# Substitutions in a nanobody directed at Speckle-type POZ protein B

The surface covered by the binder had two parts: an extended, acidic segment near the target's amino terminus, and an adjoining helical patch that mixed hydrophobic side chains with aspartates. It belonged to Speckle-type POZ protein B from Araneidae, represented here by what may be a single domain. Every structure and outcome below reflects a computer model's view of the interface, and none was measured in a laboratory.

Target sequence: MYTDDVEDLDWERAKCLYFTADKYEILSLKQTCADFLKDNVDISNCCDILLLADTHQDKDLKKKAQGFIVDQSQEVFVSDVWKSFMVDHVQLAAEVMYLKCVNQ

Starting nanobody sequence: QVQLQESGGGLVQAGGSLRLSCAASGNISSILLMGWYRQAPGKEREFVASISIDGVTIYADSVKGRFTISRDNAKNTVYLQMNSLKPEDTAVYYCAVIVVIRGRGTRLRQYWGQGTQVTVSS

Predicted structure:
């Protein structure tokens, strides 16, 4: 059995590591994971990252996720990910839609 | 660009002790987390213990109280002191580190050692 010596972490594993770092108060690791998540926001993960940032009161990560959604709203707002987000997290979704209205 | 070298495995009687070491070399200034995983025959690799650059330790429930992780930042070496060993601890033990790479975006990369065999006999 061969094991890879090197692997890049995807955003889902970085999210789990962010959660662990916050739980155990490992601030340097949390910030580094946040930097990774900021650089890897996309249409498929933006709502999860917004929710993660809001739950952990990470203002910089939240601002990045909100900005991505506003900038890509034409694609995000028609996606299944966004439709589910509006059902499950209506207040966060409303905040983003407000930001789009005032930043146009 | 990080290389890991494990040592300290071997054969030991149940109730005995072993100390694993893993030395990191290469571009080591960005190692955020060092740790140990293990894989028994026919099983998936499982987490054992980790230690952050800030010294915070995390242990799997199955090893709490018996295993102690520590690190020497000057040598970039992580240790796993394994006490009260049980046959269930028999596995290949892998060192792993998480490295941040900064450039045109932040990336997280995990490096693995080659593994060292630990065998605990009855």
């Amino acid at each position: 059995m061969y094991t890879d010596d090197v692997e890049d972490l995807d955003w889902e594993r970085a999210k789990c590591l962010y959660f662990t770092a916050d739980k155990y108060e490992i601030l340097s690791l949390k910030q580094t994971c946040a930097d990774f998540l900021k650089d890897n926001v996309d249409i498929s993960n933006c709502c999860d990252i917004l929710l993660l940032a809001d739950t952990h009161q990470d203002k910089d990560l939240k601002k990045k996720a909100q900005g991505f959604i506003v900038d890509q709203s034409q694609e995000v707002f028609v996606s299944d990910v966004w439709k589910s987000f509006m059902v499950d997290h209506v207040q966060l979704a409303a905040e983003v839609m407000y930001l789009k209205c005032v930043n146009q | 660009q990080v290389q890991l070298q494990e040592s300290g495995g071997g054969l030991v009687q149940a109730g005995g002790s072993l100390r694993l070491s893993c030395a990191a070399s290469g571009n080591i200034s960005s190692i955020l987390l060092m740790g140990w995983y293990r894989q028994a025959p026919g099983k998936e690799r499982e987490f054992v213990a980790s230690i952050s650059i800030d010294g915070v330790t995390i242990y799997a429930d199955s090893v709490k109280g018996r295993f102690t992780i520590s690190r020497d930042n000057a040598k970039n070496t992580v240790y796993l002191q394994m006490n009260s060993l049980k046959p269930e601890d028999t596995a290949v033990y892998y060192c792993a580190v998480i490295v941040v790479i900064r450039g045109r975006g932040t990336r997280l990369r995990q490096y693995w050692g080659q593994g060292t065999q630990v065998t605990v006999s009855s």

Residues are numbered sequentially along each chain, without an antibody numbering scheme. The binder's first two complementarity-determining loops, CDR1 and CDR2, met the target between Tyr24 and Thr32, while CDR3 crossed the helices and ran alongside the acidic segment. Each variant was compared with the baseline, the best design up to that point.

## I98F+R109H

The predicted verdict on I98F+R109H was greatly reduced binding. In CDR3, Ile98 had rested against target Leu17, while Arg109 had touched target Val6 and formed a salt bridge with Asp8. The variant could not be placed reliably. Phenylalanine may have crowded its site, or the mostly neutral histidine may have lost the charge pairing.

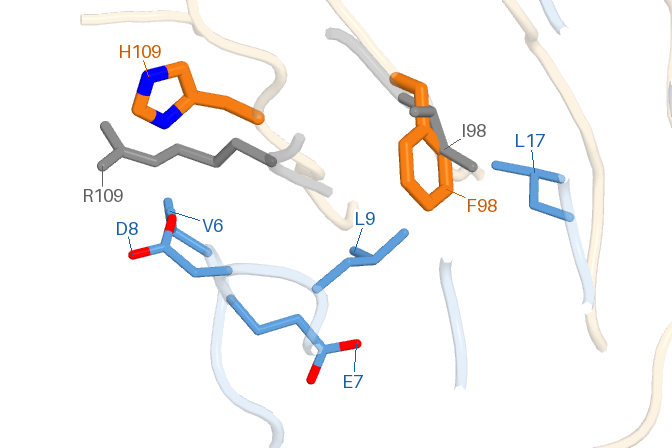
I98F+R109H overlaid on the baseline pose near target Val6, Asp8 and Leu17, with old side chains gray, new ones orange and target residues blue. Throughout, dashed lines are the polar contacts of just the one model drawn; the text follows the consensus of the predictions, so the two can differ.

## Q110F

With Q110F made, recognition of the target was expected to deteriorate. Gln110 of CDR3 had paired its backbone with target Glu7 and hydrogen-bonded to Arg13. A phenylalanine side chain offers no comparable polar group, a possible cause, although the variant's position was too uncertain to confirm it.

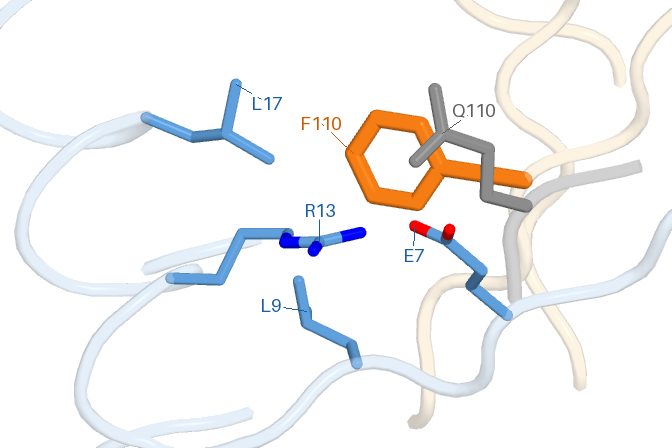
Q110F beside target Glu7, Leu9, Arg13 and Leu17.

## R107K

Introducing R107K into the binder raised its predicted affinity. This CDR3 arginine had only grazed target Phe36; lysine kept the positive charge and brushed both Phe36 and Asp8. Attraction to the aspartate may have helped, but such faint contacts explained little. R107K entered the baseline.

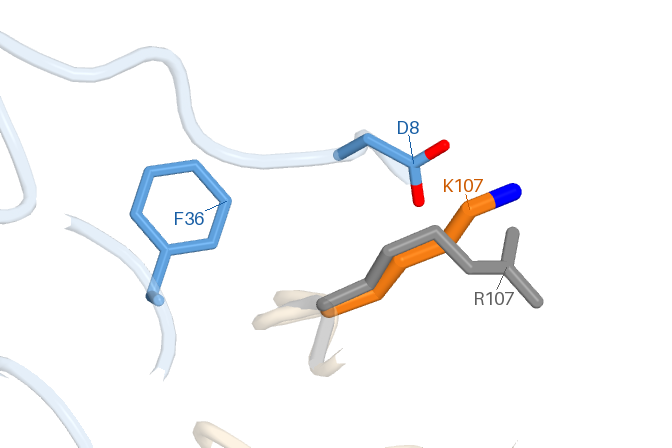
R107K beside target Asp8 and Phe36.

## K107M+Y111W

K107M+Y111W sharply weakened modelled binding. The binder adopted a different pose, and neither new CDR3 residue kept a consistent contact, whereas Lys107 had brushed target Asp8 and Phe36 and Tyr111 had leaned on Val6. The lost charge, the larger ring or both could have been responsible.

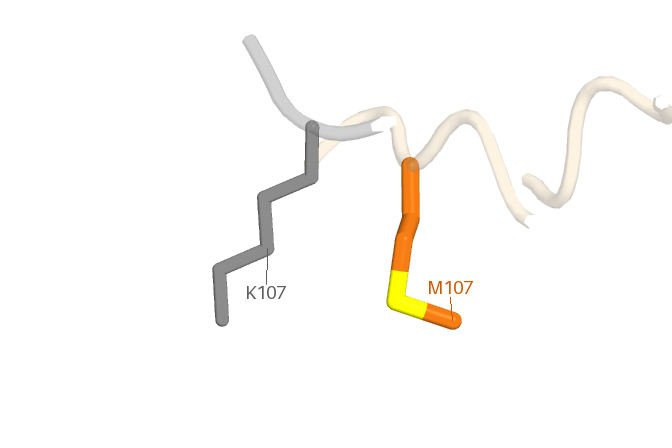
K107M, with the baseline binder superimposed on the variant's pose.

## R104K+G105R

For R104K+G105R, the computed call was better binding. In CDR3, Gly105 had scarcely reached target Asp39, but arginine lay against that residue and hydrogen-bonded to its backbone. Lys104 also touched Asp39 lightly, where Arg104 had had no steady partner. Arg105 offered a plausible explanation, a cationic hydrogen-bond donor beside an acidic residue, though its effect was not isolated. Both substitutions were carried forward.

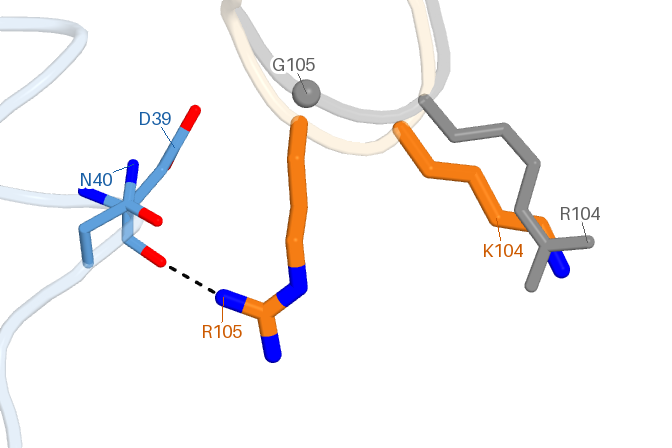
R104K+G105R near target Asp39 and Asn40.

## T106A

The verdict on T106A was a large loss of predicted binding. Thr106 of CDR3 had nestled against target Asp35 and Phe36 and hydrogen-bonded to Asp39 through both backbone and side chain. With alanine, no dependable pose emerged, suggesting that threonine's hydroxyl, its shape or both anchored the loop.

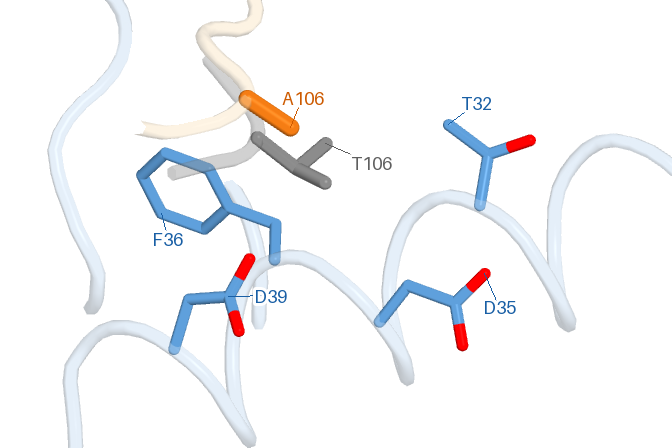
T106A among target Thr32, Asp35, Phe36 and Asp39.

## V56S+R109W

Once V56S+R109W was made, modelled recognition deteriorated severely. Val56 of CDR2 had contacted target Ile26, and serine offered less nonpolar surface. In CDR3, tryptophan could not reproduce the salt bridge from Arg109 to target Asp8. The variant's placement was uncertain, and either change might have been the cause.

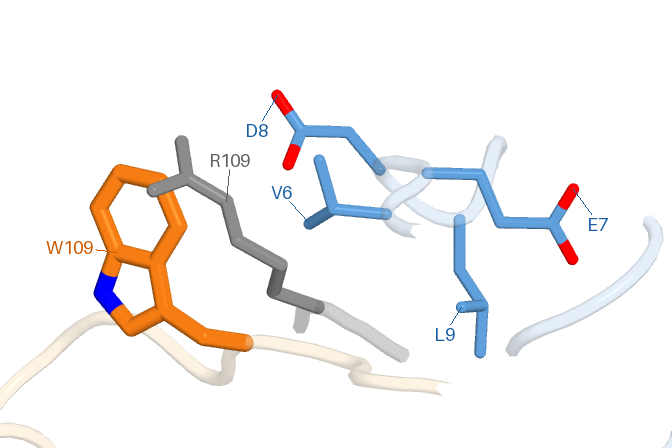
R109W overlaid on the baseline pose beside target Val6 through Leu9.

## L33F+I53L

Introducing L33F+I53L lowered the computed affinity. In CDR1, Phe33 still met target Leu29, as leucine had. In CDR2, Leu53 lost the marginal contact that isoleucine had made with target Ser28. These small differences did not clearly account for the decline.

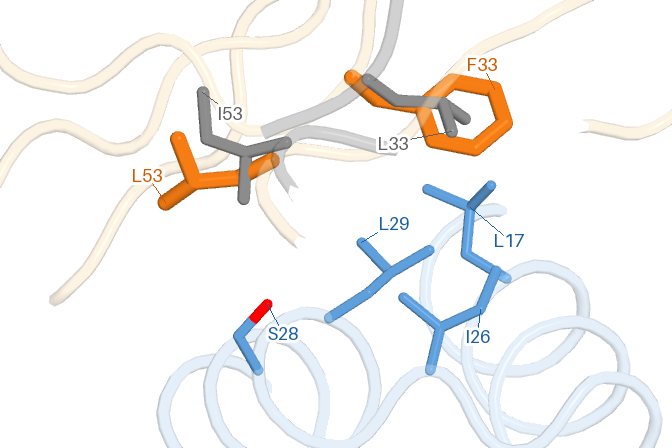
L33F+I53L near target Leu17, Ile26, Ser28 and Leu29.

## T57V+T106S

T57V+T106S greatly weakened predicted binding and left no trustworthy pose. Thr57 of CDR2 had only skimmed target Tyr24, whereas Thr106 had engaged Asp35, Phe36 and Asp39. Serine retains the hydroxyl but lacks threonine's methyl group. Together with T106A, this hinted that the whole branched side chain mattered, although T57V could also have contributed.

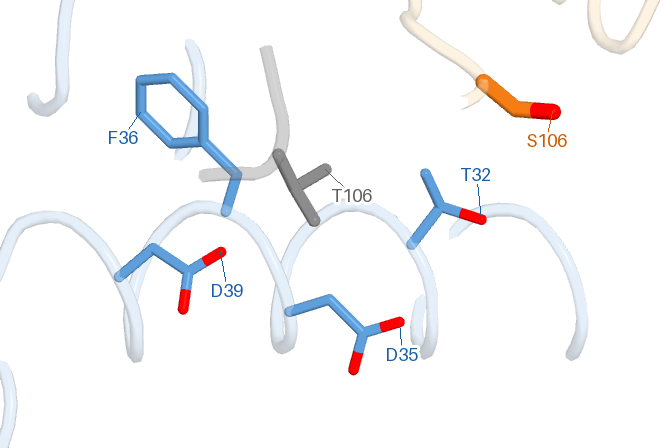
T106S overlaid on the baseline pose near target Asp35, Phe36 and Asp39.

## L33R+Y111F

The modelled call on L33R+Y111F was far worse binding. Arginine put a charge where binder Leu33 had met the nonpolar target Leu29, probably a poor match. Phenylalanine removed the hydroxyl from binder Tyr111, which had lain against target Val6. No reliable pose was found, and the two effects could not be separated.

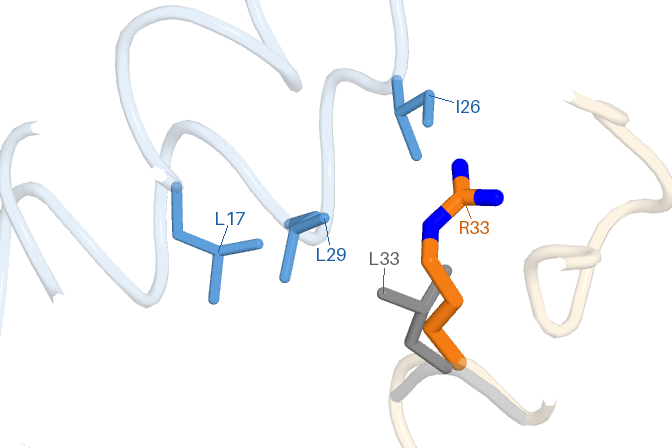
L33R overlaid on the baseline pose near target Leu17, Ile26 and Leu29.

## K107R

The computed verdict on K107R was reduced binding. Lysine and arginine each made only glancing contact with target Phe36, so the contacts gave no reason. This reversal nevertheless agreed with the earlier preference for lysine, which stayed in the baseline.

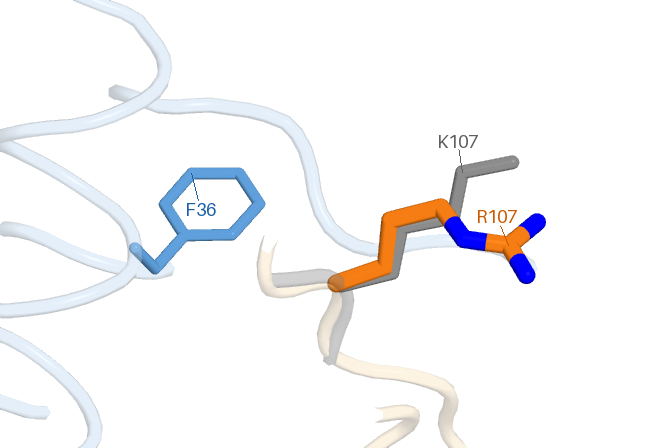
K107R beside target Phe36.

## V56A+I58T

With V56A+I58T in place, recognition was predicted to deteriorate. Both CDR2 positions kept their target partners, Ile26 for residue 56 and Tyr24 for residue 58. Alanine is smaller than valine, however, and threonine is smaller and more polar than isoleucine, so the contacts probably buried less hydrophobic surface.

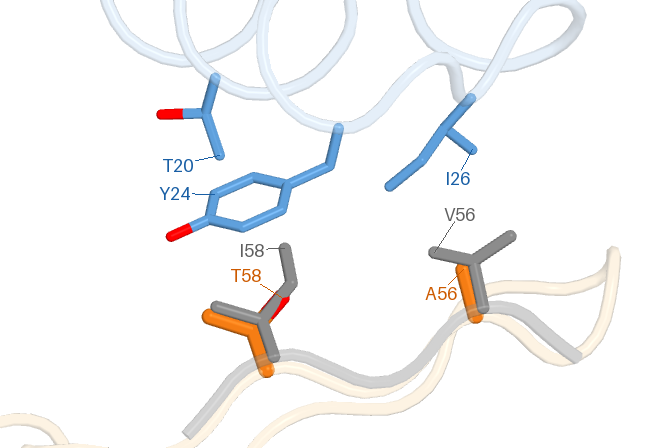
V56A+I58T near target Thr20, Tyr24 and Ile26.

## V99T+Y111I

Introducing V99T+Y111I raised the expected affinity. Residue 99 of CDR3 had no consistent target contact before or after. Ile111 gave up tyrosine's packing against target Val6 and merely brushed Asp5. The contacts did not explain the gain, which might have arisen within the loop itself. Both substitutions joined the baseline.

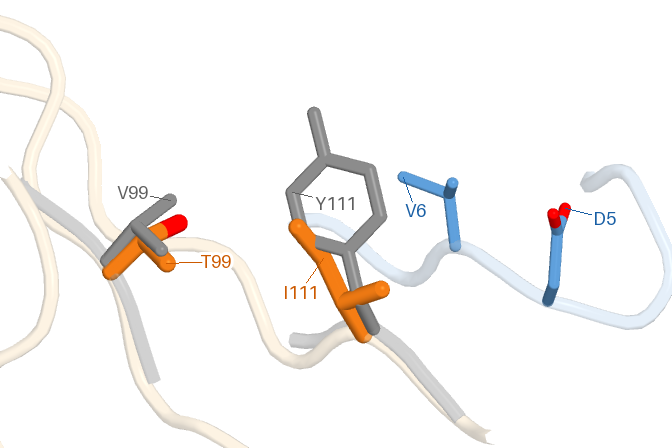
V99T+Y111I with target Asp5 and Val6.

## V56Y

V56Y weakened modelled binding. Tyrosine still reached target Ile26 from CDR2, but its ring may have fitted less neatly. Since the pairs containing serine or alanine here had also fared worse, a medium-sized hydrophobic side chain appeared to suit the site.

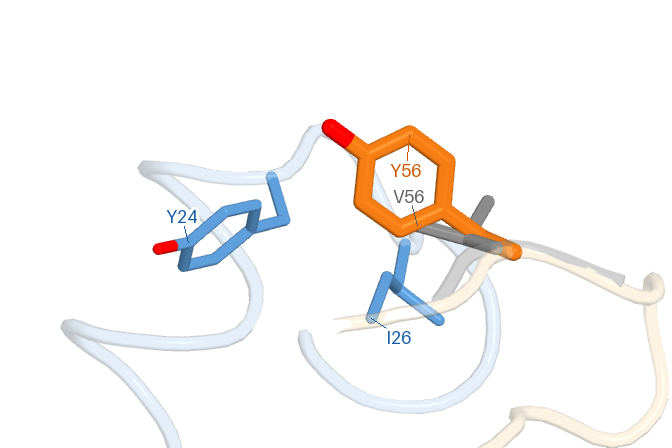
V56Y beside target Tyr24 and Ile26.

## L108N+R109K

For L108N+R109K, the predicted call was much worse binding. Leu108 of CDR3 had sat among target Leu9, Cys33 and Phe36, with a backbone hydrogen bond to Leu9. Polar asparagine probably suited that pocket poorly, while lysine kept the charge of binder Arg109 but perhaps not its geometry against target Asp8. The variant could not be positioned well enough to check either idea.

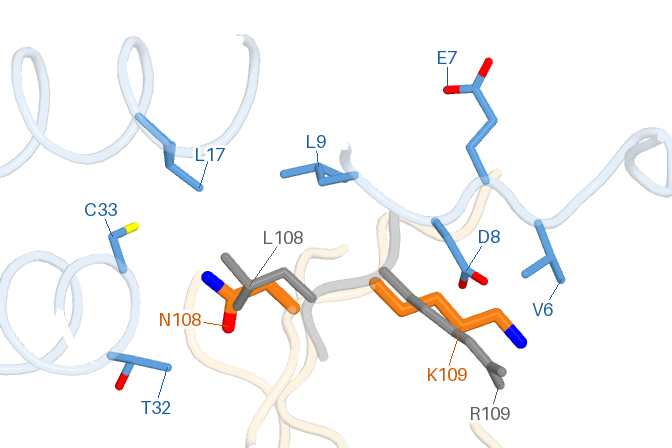
L108N+R109K overlaid on the baseline pose near target Val6, Asp8, Leu9 and Cys33.

## R102K+I111E

The verdict on R102K+I111E was essentially unchanged predicted binding. In CDR3, Lys102 lost arginine's hydrogen bond to target Thr32 and its salt bridge with Asp35. Meanwhile, binder Glu111 and Gln1 both gained contact with target Val6. Losses and gains may have cancelled, and the baseline was retained.

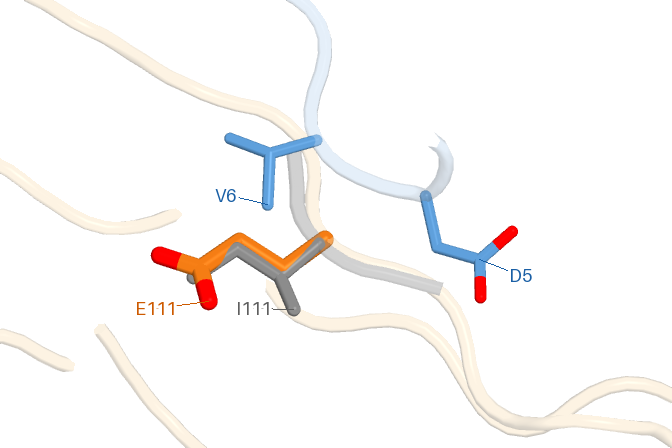
I111E beside target Asp5 and Val6.

## L108F+I111V

With L108F+I111V made, computed recognition deteriorated sharply. Binder Phe108 preserved the backbone bond and all of leucine's partners while adding target Thr32, and Val111 settled against target Val6. The added contacts did not explain the loss. The ring may have strained the pocket, but its effect was not separated from that of I111V.

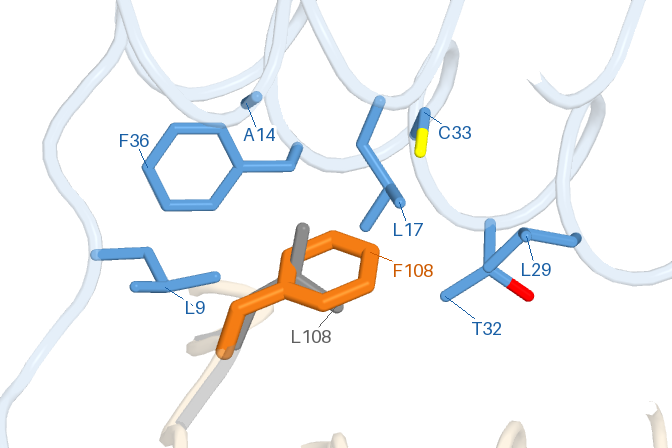
L108F among target Leu9, Thr32, Cys33 and Phe36.

## V99T+R104K+G105R+R107K+Y111I

The best design combined these five CDR3 substitutions. It was predicted to bind far better than the starting nanobody, and its interface was modelled with confidence.

Final sequence: QVQLQESGGGLVQAGGSLRLSCAASGNISSILLMGWYRQAPGKEREFVASISIDGVTIYADSVKGRFTISRDNAKNTVYLQMNSLKPEDTAVYYCAVITVIRGKRTKLRQIWGQGTQVTVSS

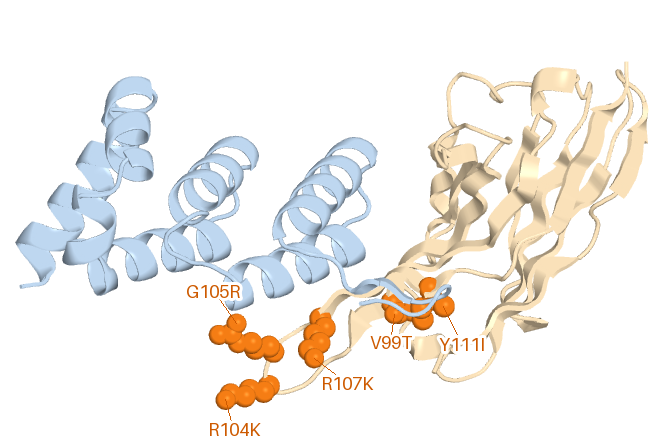
The final complex, with the target pale blue, the binder pale orange and the substituted side chains as orange spheres.

The predictions favored a CDR3 that paired its backbone with the target's extended segment, through Leu108 to target Leu9 and Gln110 to Glu7, continued by framework Trp112 to Asp5. Around the target's aspartates, the favored design placed Arg102 at Asp35, Arg105 and Thr106 at Asp39, and Arg109 at Asp8. Lysine was preferred to arginine at binder position 107.

The nonpolar contacts were carried largely by aliphatic binder residues: Leu32 and Leu33 against target Leu29, Val56 against Ile26, Ile58 against Tyr24, Ile98 against Leu9 and Leu17, and Leu108 in its pocket. Single substitutions argued against alanine at 106, tyrosine at 56 and phenylalanine at 110. Less directly, paired substitutions argued against aromatic or polar replacements at 33 and 108, a ring at 98, smaller residues at 56 and 58, and any of the tested replacements for Arg109.